Client: The site on this actinomycete MarR family transcriptional regulator is mostly loop, with arginines and histidines beside leucine and tryptophan. How does an antibody Fv meet charge and grease so close together?

The target is: MAEKHRVRLARVYTEPESGEGQRVLADRLWPRGLKKTDPRVGQWLPAVAPSTELRHWYDHKPERFDEFAARYTHELQSGEEAAALDELRSLVSAGPVTLVTATRDVELSHLTVLAKLLG

The starting Fv is: VH: EVQLVESGAEVKKPGSSVKVSCKASGYTFTSDAMHWVRQAPGQGLEWMGGIDFYPVITYYAQKFQGRVTITADESTSTAYMELSSLRSEDTAVYYCARIPEYSPYVMDVWGQGTTVTVSS VL: QSALTQPASVSGSLGQSVTISCTGTSSNIGFGGVVSWYQQHPGKAPNLMIYENNRASGVSNRFSGSKSGNTASLTISGLQAEDEADYYCSSIDIDYKTVFGGGTKLTVL

Here is the predicted structure of the unmutated complex.
């Protein structure tokens, strides 16, 4: 039996809630204002984040989201991003996971793409 | 286009305070952070501190802790930097600069600078 | 007493290349801090040129940045008269506070 746990999404600055499971920060850059010991981050997995070039091109413009999602999905098929995604899949297999980001609009973030791939 | 317009030049006496404003336009004011950098005549850039808005967090360089207060008014899209107990070495140009969400450690847009002169 | 060390000046002839170094410590650049570069012409505000080794919008491909260990570099190829300016590197320290280099005056001969 392989049980898939639900993947939740949140801003990293929110307080943890019961049932969230393991928090995983999926950003390439560390969130401003948080010490390295801040429990809201959980595990930092920067290698799963979009490339710097893709992140800057996207700039969270809603009209670019579909293309961003396609390009980010492609990045996740090889290299360090693929290995990091595999690590993330292992965490999800082990229990509930909450993906966190410093991005203001979580629904237009790369977390939405990751959630679909993990789902 | 993103623009930051600062308040006008000021001449101050030692021991007084100055409050510089920075009016932002061309973007959602609280989506990005606002930081302050000063430059004394003939000298380099010196970070003073800043304010994030989501969540609201203020940062101050150790050198200015206790003398600088950074605030903002979302309704007017304006950030403020107040420096108290002014000394002659506080004579400088004071810049506001935006730190964008897409790259949270760089200053991509700068105000024109506000000259503050402290003289007796 | 800048946290990041830059040469006070560099010079080059029109059409040549120059490299401006920016040396920090394990507590800033070596910590994995983001390095950015700013150009400042006399009487003007600084202008972002390079961030995370990428060119800012509208910046000529003659400008490039790199980072290795505790040292970042800005390279300007094909020097032009308008490149004559002051250049500042910037990074984040271990407390996530912004630090600047002391600046480098570039003279175009």
């Amino acid at each position: 039996m392989a049980e898939k746990h639900r993947v939740r999404l949140a801003r990293v600055y929110t307080e943890p809630e019961s049932g969230e499971g393991q928090r995983v920060l999926a950003d390439r850059l560390w969130p401003r204002g948080l010490k390295k010991t801040d429990p809201r981050v959980g595990q930092w997995l920067p290698a799963v984040a979009p490339s710097t070039e893709l992140r800057h091109w996207y700039d969270h413009k809603p009209e670019r989201f579909d293309e961003f999602a396609a390009r980010y999905t492609h990045e996740l098929q090889s290299g360090e991003e693929a290995a990091a995604l595999d690590e993330l899949r292992s965490l999800v297999s082990a229990g509930p996971v909450t993906l966190v980001t410093a991005t203001r609009d979580v629904e237009l973030s790369h977390l939405t793409v990751l959630a679909k791939l993990l789902g | 286009e993103v623009q930051l317009v600062e308040s006008g030049a000021e001449v101050k006496k030692p021991g007084s305070s100055v409050k510089v404003s920075c009016k932002a336009s061309g973007y959602t004011f609280t989506s990005d952070a606002m930081h302050w950098v000063r430059q004394a005549p003939g000298q380099g850039l010196e970070w003073m501190g800043g304010i994030d808005f989501y969540p609201v967090i203020t940062y101050y360089a150790q050198k200015f802790q206790g003398r600088v207060t950074i605030t903002a008014d979302e309704s007017t899209s304006t950030a403020y930097m107040e420096l108290s107990s002014l000394r002659s070495e506080d004579t400088a140009v004071y810049y506001c600069a935006r730190i964008p969400e897409y790259s949270p450690y760089v200053m991509d847009v700068w105000g024109q600078g506000t000259t503050v002169t402290v003289s007796s | 007493q800048s946290a990041l060390t830059q040469p006070a000046s560099v010079s080059g002839s029109l059409g040549q290349s120059v490299t401006i170094s920016c040396t920090g410590t394990s507590s800033n650049i070596g910590f994995g801090g983001v390095v950015s570069w700013y150009q400042q012409h006399p009487g003007k505000a600084p202008n972002l040129m390079i961030y995370e080794n990428n060119r800012a919008s509208g910046v000529s491909n003659r400008f490039s940045g790199s980072k290795s260990g505790n040292t970042a570099s800005l390279t300007i190829s094909g020097l032009q008269a308008e490149d004559e300016a002051d250049y500042y590197c910037s990074s984040i320290d271990i407390d996530y506070k912004t630090v600047f280099g002391g600046g480098t005056k570039l003279t175009v001969l």

Consultant: We can compare each variant with the reference, the best design so far. All structures and binding effects here come from prediction, not measurement. HC and LC mark the binder's heavy and light chains, each numbered sequentially, and unlabelled residues belong to the target.

Client: Does the variant with HC Tyr54 to Ser, HC Glu101 to Asp and HC Pro104 to Tyr show enhanced affinity over the start?

Consultant: No, predicted affinity is diminished. In the reference, HC Tyr54 lies against target Arg11 and Arg104, HC Glu101 hydrogen-bonds to the Arg104 backbone, and HC Pro104 fits against Leu29 and Arg32. The variant cannot be placed reliably, and no single mutation can be blamed.

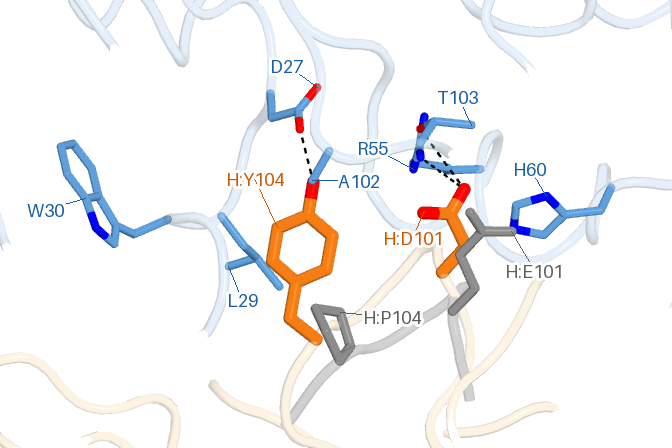
HC Glu101 to Asp and HC Pro104 to Tyr near target Leu29, Trp30, His60 and Thr103, with old side chains gray, new ones orange and target residues blue. In every panel, a dashed line is a polar contact in that particular model; some don't hold up in repeat predictions, and the text doesn't count them.

Client: Imagine a version differing only by HC Tyr54 to Pro and LC Tyr96 to Phe. How would its affinity compare?

Consultant: Lower than the reference, by prediction. Proline removes the HC ring lying against target Arg11 and Arg104, while phenylalanine removes the LC hydroxyl that can bond to Lys36. Either could matter, and the new binding geometry is uncertain.

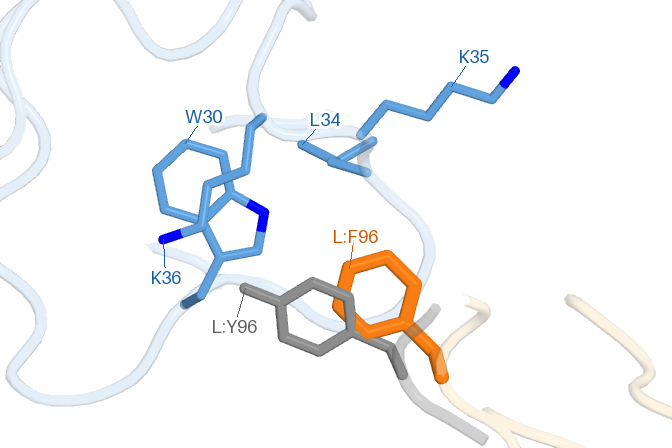
LC Tyr96 to Phe beside target Trp30, Leu34 and Lys36.

Client: If I drop HC Ser31 to Thr with HC Ile99 to Tyr from the panel, am I missing a better binder?

Consultant: No, drop it; predicted binding declines. HC Ser31 only grazes target Arg104, as HC Ile99 does Arg32. A bulky tyrosine might crowd CDR-H3, but there is no dependable model of this complex to show it.

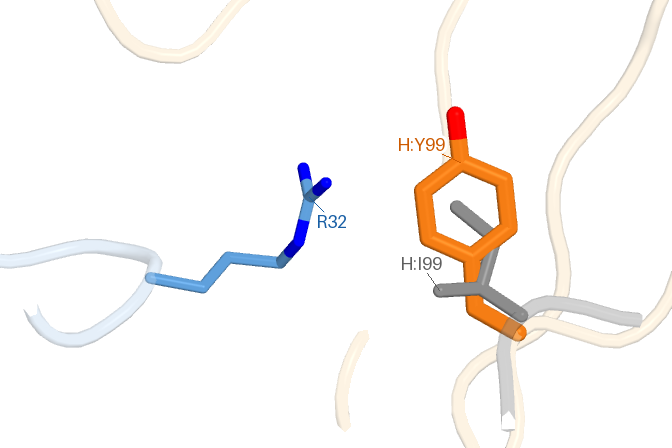
HC Ile99 to Tyr near target Arg32.

Client: Can you tell me whether LC Glu52 to His with LC Asn54 to His damages the interface?

Consultant: Yes, binding is expected to suffer. LC Glu52, in CDR-L2, forms a salt bridge with target Arg55 and a hydrogen bond with Thr52, whereas LC Asn54 is peripheral. A mostly neutral histidine is plausibly a poor substitute for that acid, though the variant's placement is unresolved.

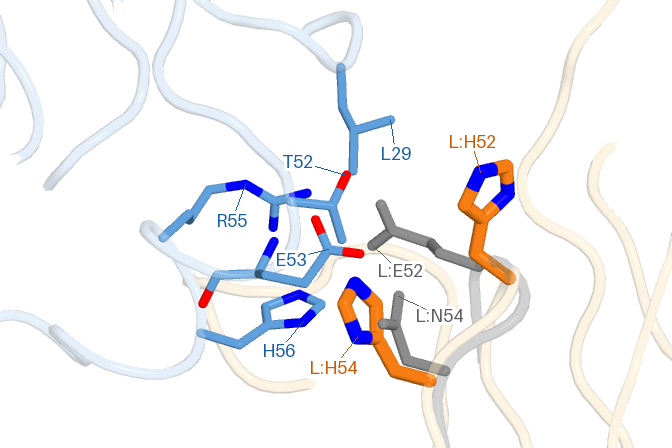
LC Glu52 to His and LC Asn54 to His, overlaid on the reference pose near target Thr52, Glu53 and Arg55.

Client: What happens to binding with HC Pro55 to Ala and LC Asn54 to Gly?

Consultant: It is predicted to deteriorate. HC Pro55 rests on target Tyr13, and LC Asn54 skims Thr52 and Glu53. Both mutations could loosen their loops, but without a trustworthy structure that remains a guess.

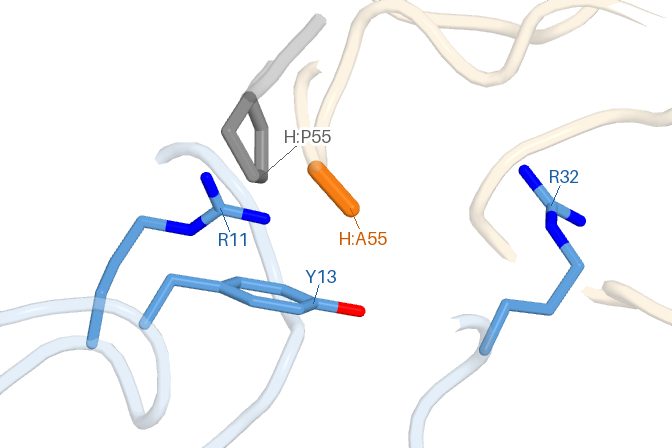
HC Pro55 to Ala, overlaid on the reference pose near target Arg11, Tyr13 and Arg32.

Client: Is the HC Tyr105 to Met variant a poorer binder than the reference?

Consultant: Yes, poorer as modelled. This CDR-H3 tyrosine contacts target Leu29 and Arg32 and hydrogen-bonds to the Trp30 backbone. Where methionine would sit is unclear, but it lacks both ring and hydroxyl, suggesting that hydrophobicity alone is insufficient. The start remains the reference.

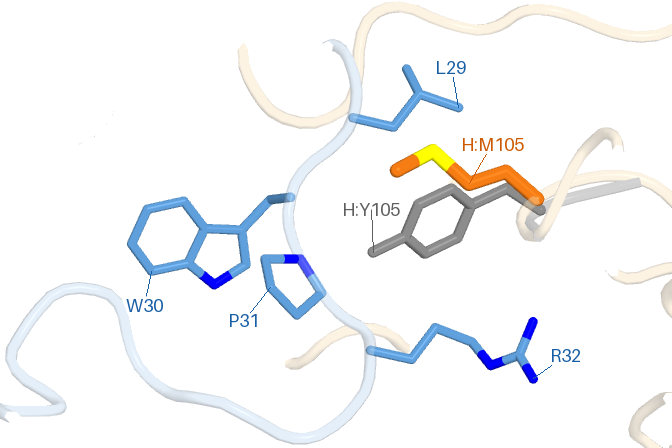
HC Tyr105 to Met, overlaid on the reference pose near target Leu29, Trp30 and Arg32.

Client: Does HC Ser31 to Tyr enhance affinity?

Consultant: Yes, predicted affinity is enhanced. The CDR-H1 serine hardly reaches target Arg104, whereas tyrosine lies against it. Aromatic rings pair well with arginine's flat, charged end, which probably outweighs HC Tyr54 losing its packing against Arg11. This variant becomes the reference.

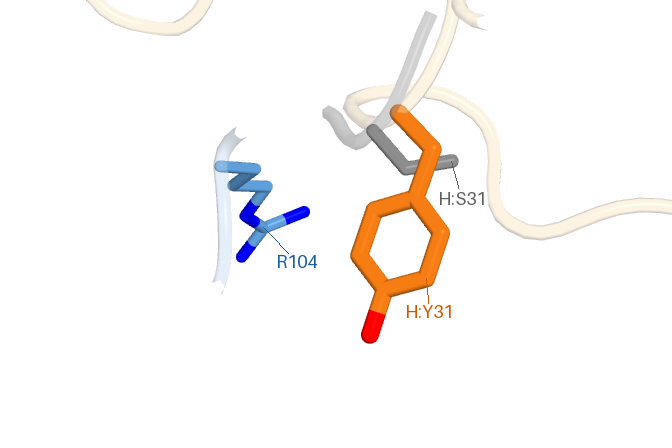
HC Ser31 to Tyr beside target Arg104.

Client: Suppose the only change from that reference is HC Asp52 to Tyr. How does affinity compare?

Consultant: It is predicted to be far lower. The CDR-H2 aspartate forms a salt bridge with target Arg32. Tyrosine instead touches Arg32 and Tyr13 and hydrogen-bonds to Arg11. Elsewhere, HC Ala33 and HC Ile99 gain contact with Arg32, and HC Tyr31 replaces HC Glu101 in packing against His60. These additions apparently cannot make up for the lost charge pair.

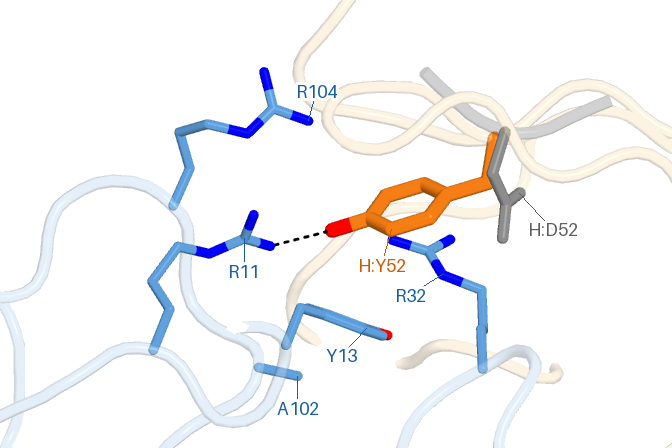
HC Asp52 to Tyr among target Arg11, Tyr13 and Arg32.

Client: Would dropping LC Ile92 to Thr with LC Tyr96 to Phe mean missing a better binder?

Consultant: Yes, keep it; it is predicted to bind better and becomes the reference. LC Tyr96, in CDR-L3, touches target Trp30 and hydrogen-bonds to Lys36. Phenylalanine gives up that bond but settles along Trp30, Arg32, Gly33 and Leu34, while HC Tyr54 regains its packing against Arg11.

LC position 92 makes no lasting target contact either way, so the ring is the likelier cause, although it is not isolated. That also casts suspicion on HC Tyr54 to Pro in the earlier pairing.

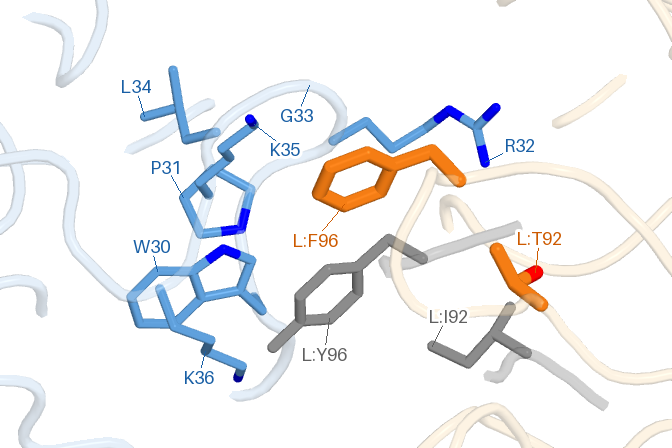
LC Tyr96 to Phe and LC Ile92 to Thr with the target loop from Trp30 to Lys36.

Client: Does HC Asp32 to His damage the interface?

Consultant: No, binding is expected to hold. The CDR-H1 aspartate has no persistent partner on the target. Histidine brushes target Asp59, while HC Tyr102 stops packing against that residue. The exchange looks roughly even, and the reference stays.

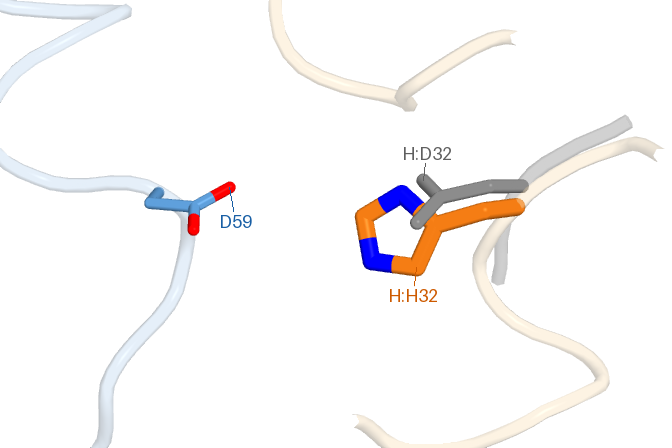
HC Asp32 to His near target Asp59.

Client: What happens when the binder carries HC Asp52 to Ile, HC Glu101 to Asp and LC Glu52 to Asp?

Consultant: Predicted binding deteriorates sharply. In the reference, HC Asp52 pairs with target Arg32, HC Glu101 bonds to His60 and the Arg104 backbone, and LC Glu52 pairs with Arg55. Removing one acid and shortening the others plausibly disrupts these links, though no reliable arrangement emerges to confirm it.

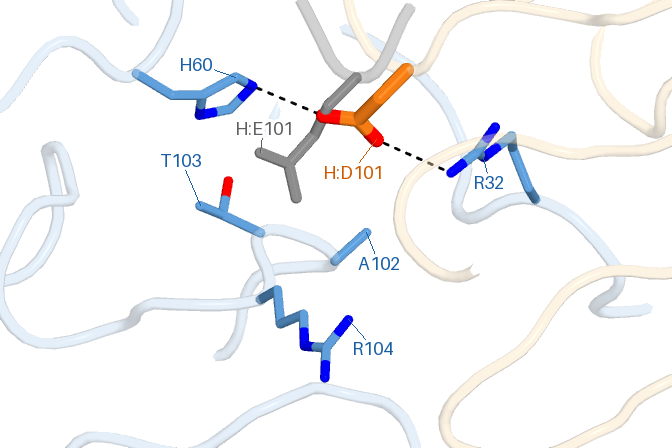
HC Glu101 to Asp near target His60, Thr103 and Arg104.

Client: Is the variant with LC Ser57 to Gly and LC Phe96 to Arg a poorer binder?

Consultant: Yes, much poorer by prediction. Of the phenylalanine's partners, arginine keeps only target Trp30. HC Pro104 also loses its backbone hydrogen bond with Arg32, although HC Tyr59 gains contact with Gly33. The glycine gives up only a glancing touch on His56, so I suspect the lost ring and the added positive charge near target Arg32 and Lys36.

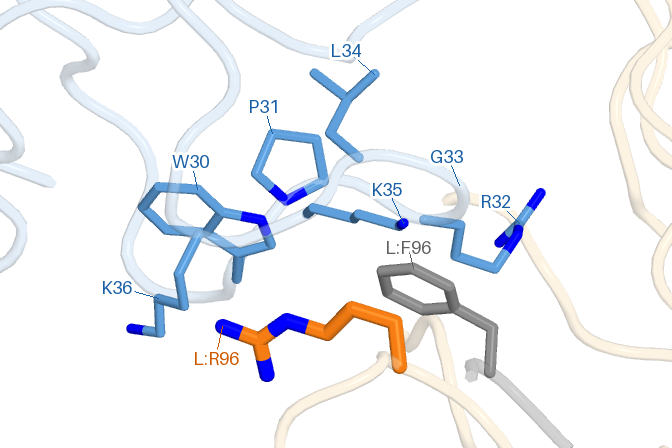
LC Phe96 to Arg beside target Trp30, Arg32 and Lys36.

Client: Does HC Glu101 to Asp with LC Glu52 to Ile enhance affinity?

Consultant: No, computed affinity is greatly diminished. HC Asp101 still touches target Thr103 but loses the bonds to His60 and the Arg104 backbone, presumably for lack of reach. LC Ile52 keeps the contact with Leu29 but loses the Thr52 hydrogen bond and Arg55 salt bridge. HC Tyr31 gains a bond to Asp105, while LC Phe96 slips off Arg32 and Gly33. Either mutation could drive the decline.

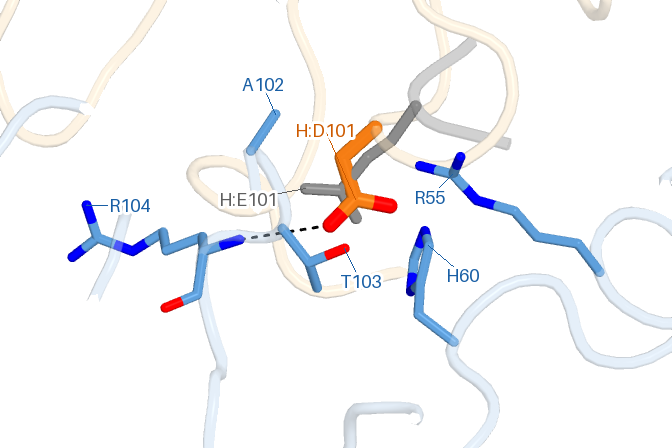
HC Glu101 to Asp with target Arg55, His60, Thr103 and Arg104.

Client: Imagine HC Asp32 to His, LC Gly32 to Ala and LC Asp95 to Asn together. How would affinity compare?

Consultant: Predicted affinity is higher, and all three carry forward into the reference. The contacts do little to explain it: LC Ala32, in CDR-L1, newly grazes target Leu29, and the other positions have no stable target contact before or after. HC Asp32 to His is neutral alone, which points to the LC mutations or the combination.

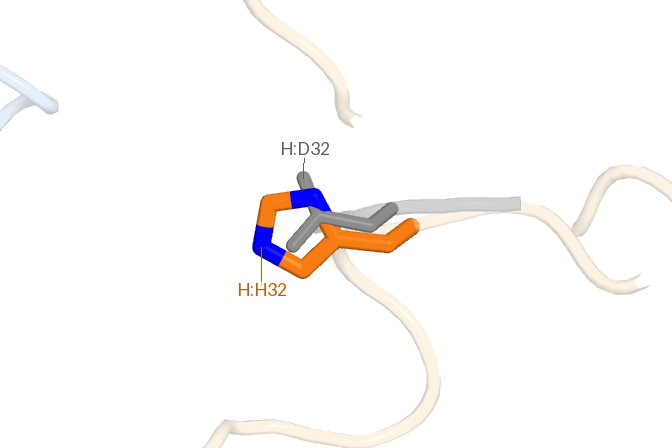
HC Asp32 to His, with no target residue close enough to draw.

Client: I'm tempted to leave out LC Asn54 to His. Would I miss a better binder?

Consultant: No, modelled binding is about the same, so the reference stands. Asparagine scarcely meets target Thr52, while histidine rests against Thr52 and Glu53 and hydrogen-bonds to the latter. However, LC Glu52 loses its Thr52 bond and Leu29 contact, perhaps cancelling the gain. This suggests that the earlier double-histidine variant suffers mainly from replacing LC Glu52.

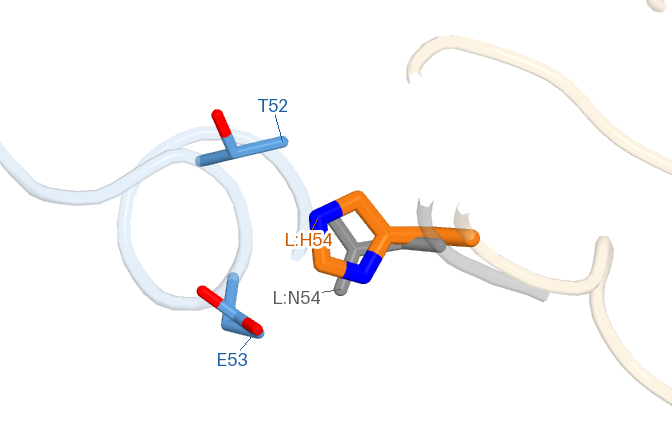
LC Asn54 to His beside target Thr52 and Glu53.

Client: Do HC Pro104 to Val and LC Phe96 to Tyr together damage the interface?

Consultant: Yes, binding is expected to suffer badly. The CDR-H3 proline nestles against target Leu29 and Arg32, with a backbone hydrogen bond to the latter; valine touches Thr52 instead. LC Tyr96 trades broad packing and a backbone bond with Arg32 for a hydrogen bond to Trp30. LC Phe31 also leaves Lys36, and LC Glu52 leaves Leu29. A new salt bridge from HC Arg98 to Asp59 apparently cannot offset the loosened grip on this target loop.

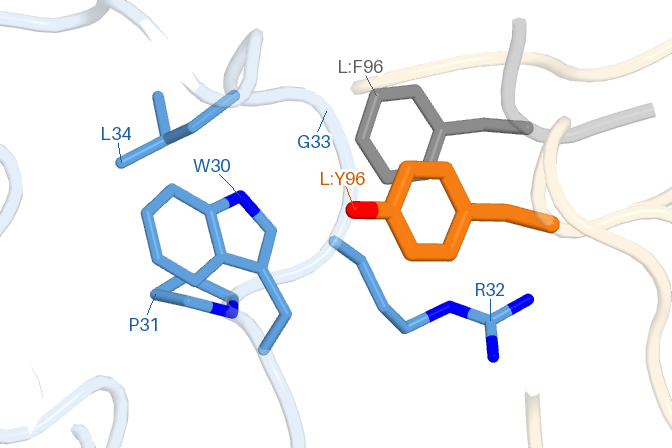
LC Phe96 to Tyr beside target Trp30, Arg32, Gly33 and Leu34.

Client: Which design comes out best overall?

Consultant: The one combining HC Ser31 to Tyr, HC Asp32 to His, LC Gly32 to Ala, LC Ile92 to Thr, LC Asp95 to Asn and LC Tyr96 to Phe. It is predicted to bind far better than the start, with a confidently modelled interface.

Its sequence is: VH: EVQLVESGAEVKKPGSSVKVSCKASGYTFTYHAMHWVRQAPGQGLEWMGGIDFYPVITYYAQKFQGRVTITADESTSTAYMELSSLRSEDTAVYYCARIPEYSPYVMDVWGQGTTVTVSS VL: QSALTQPASVSGSLGQSVTISCTGTSSNIGFAGVVSWYQQHPGKAPNLMIYENNRASGVSNRFSGSKSGNTASLTISGLQAEDEADYYCSSTDINFKTVFGGGTKLTVL

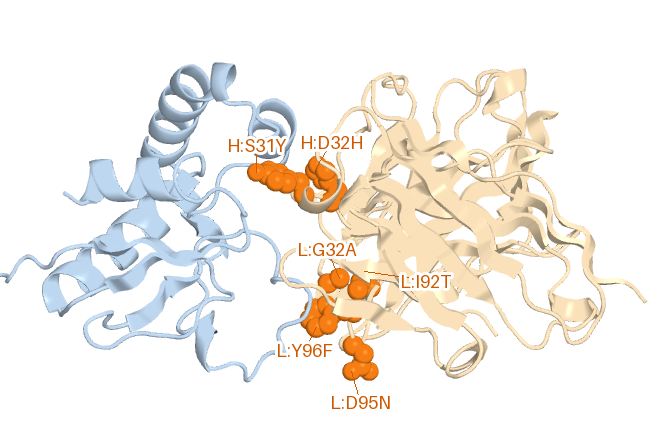
The whole final complex, with the target pale blue, the binder pale orange and side chains that differ from the start as orange spheres.

Client: So what does this target want from a binder?

Consultant: The predictions favor well-placed acids: HC Asp52 for target Arg32, LC Glu52 for Arg55 and Thr52, and HC Glu101, long enough to reach His60 and the Arg104 backbone.

Around them, they favor rings. HC Tyr31 and HC Tyr54 meet target Arg104, HC Pro55 meets Tyr13, and HC Tyr102 and LC Tyr51 meet His56. The target loop from Leu29 to Leu34 is held by rigid HC Pro104, hydrogen-bonding HC Tyr105 and nonpolar LC Phe96.

They argue against removing or shortening those acids, replacing the rings on that loop, or putting a positive charge at LC position 96, though much of that evidence comes from combined mutations. Extra contacts seem to offer little when they cost an existing salt bridge or hydrogen bond.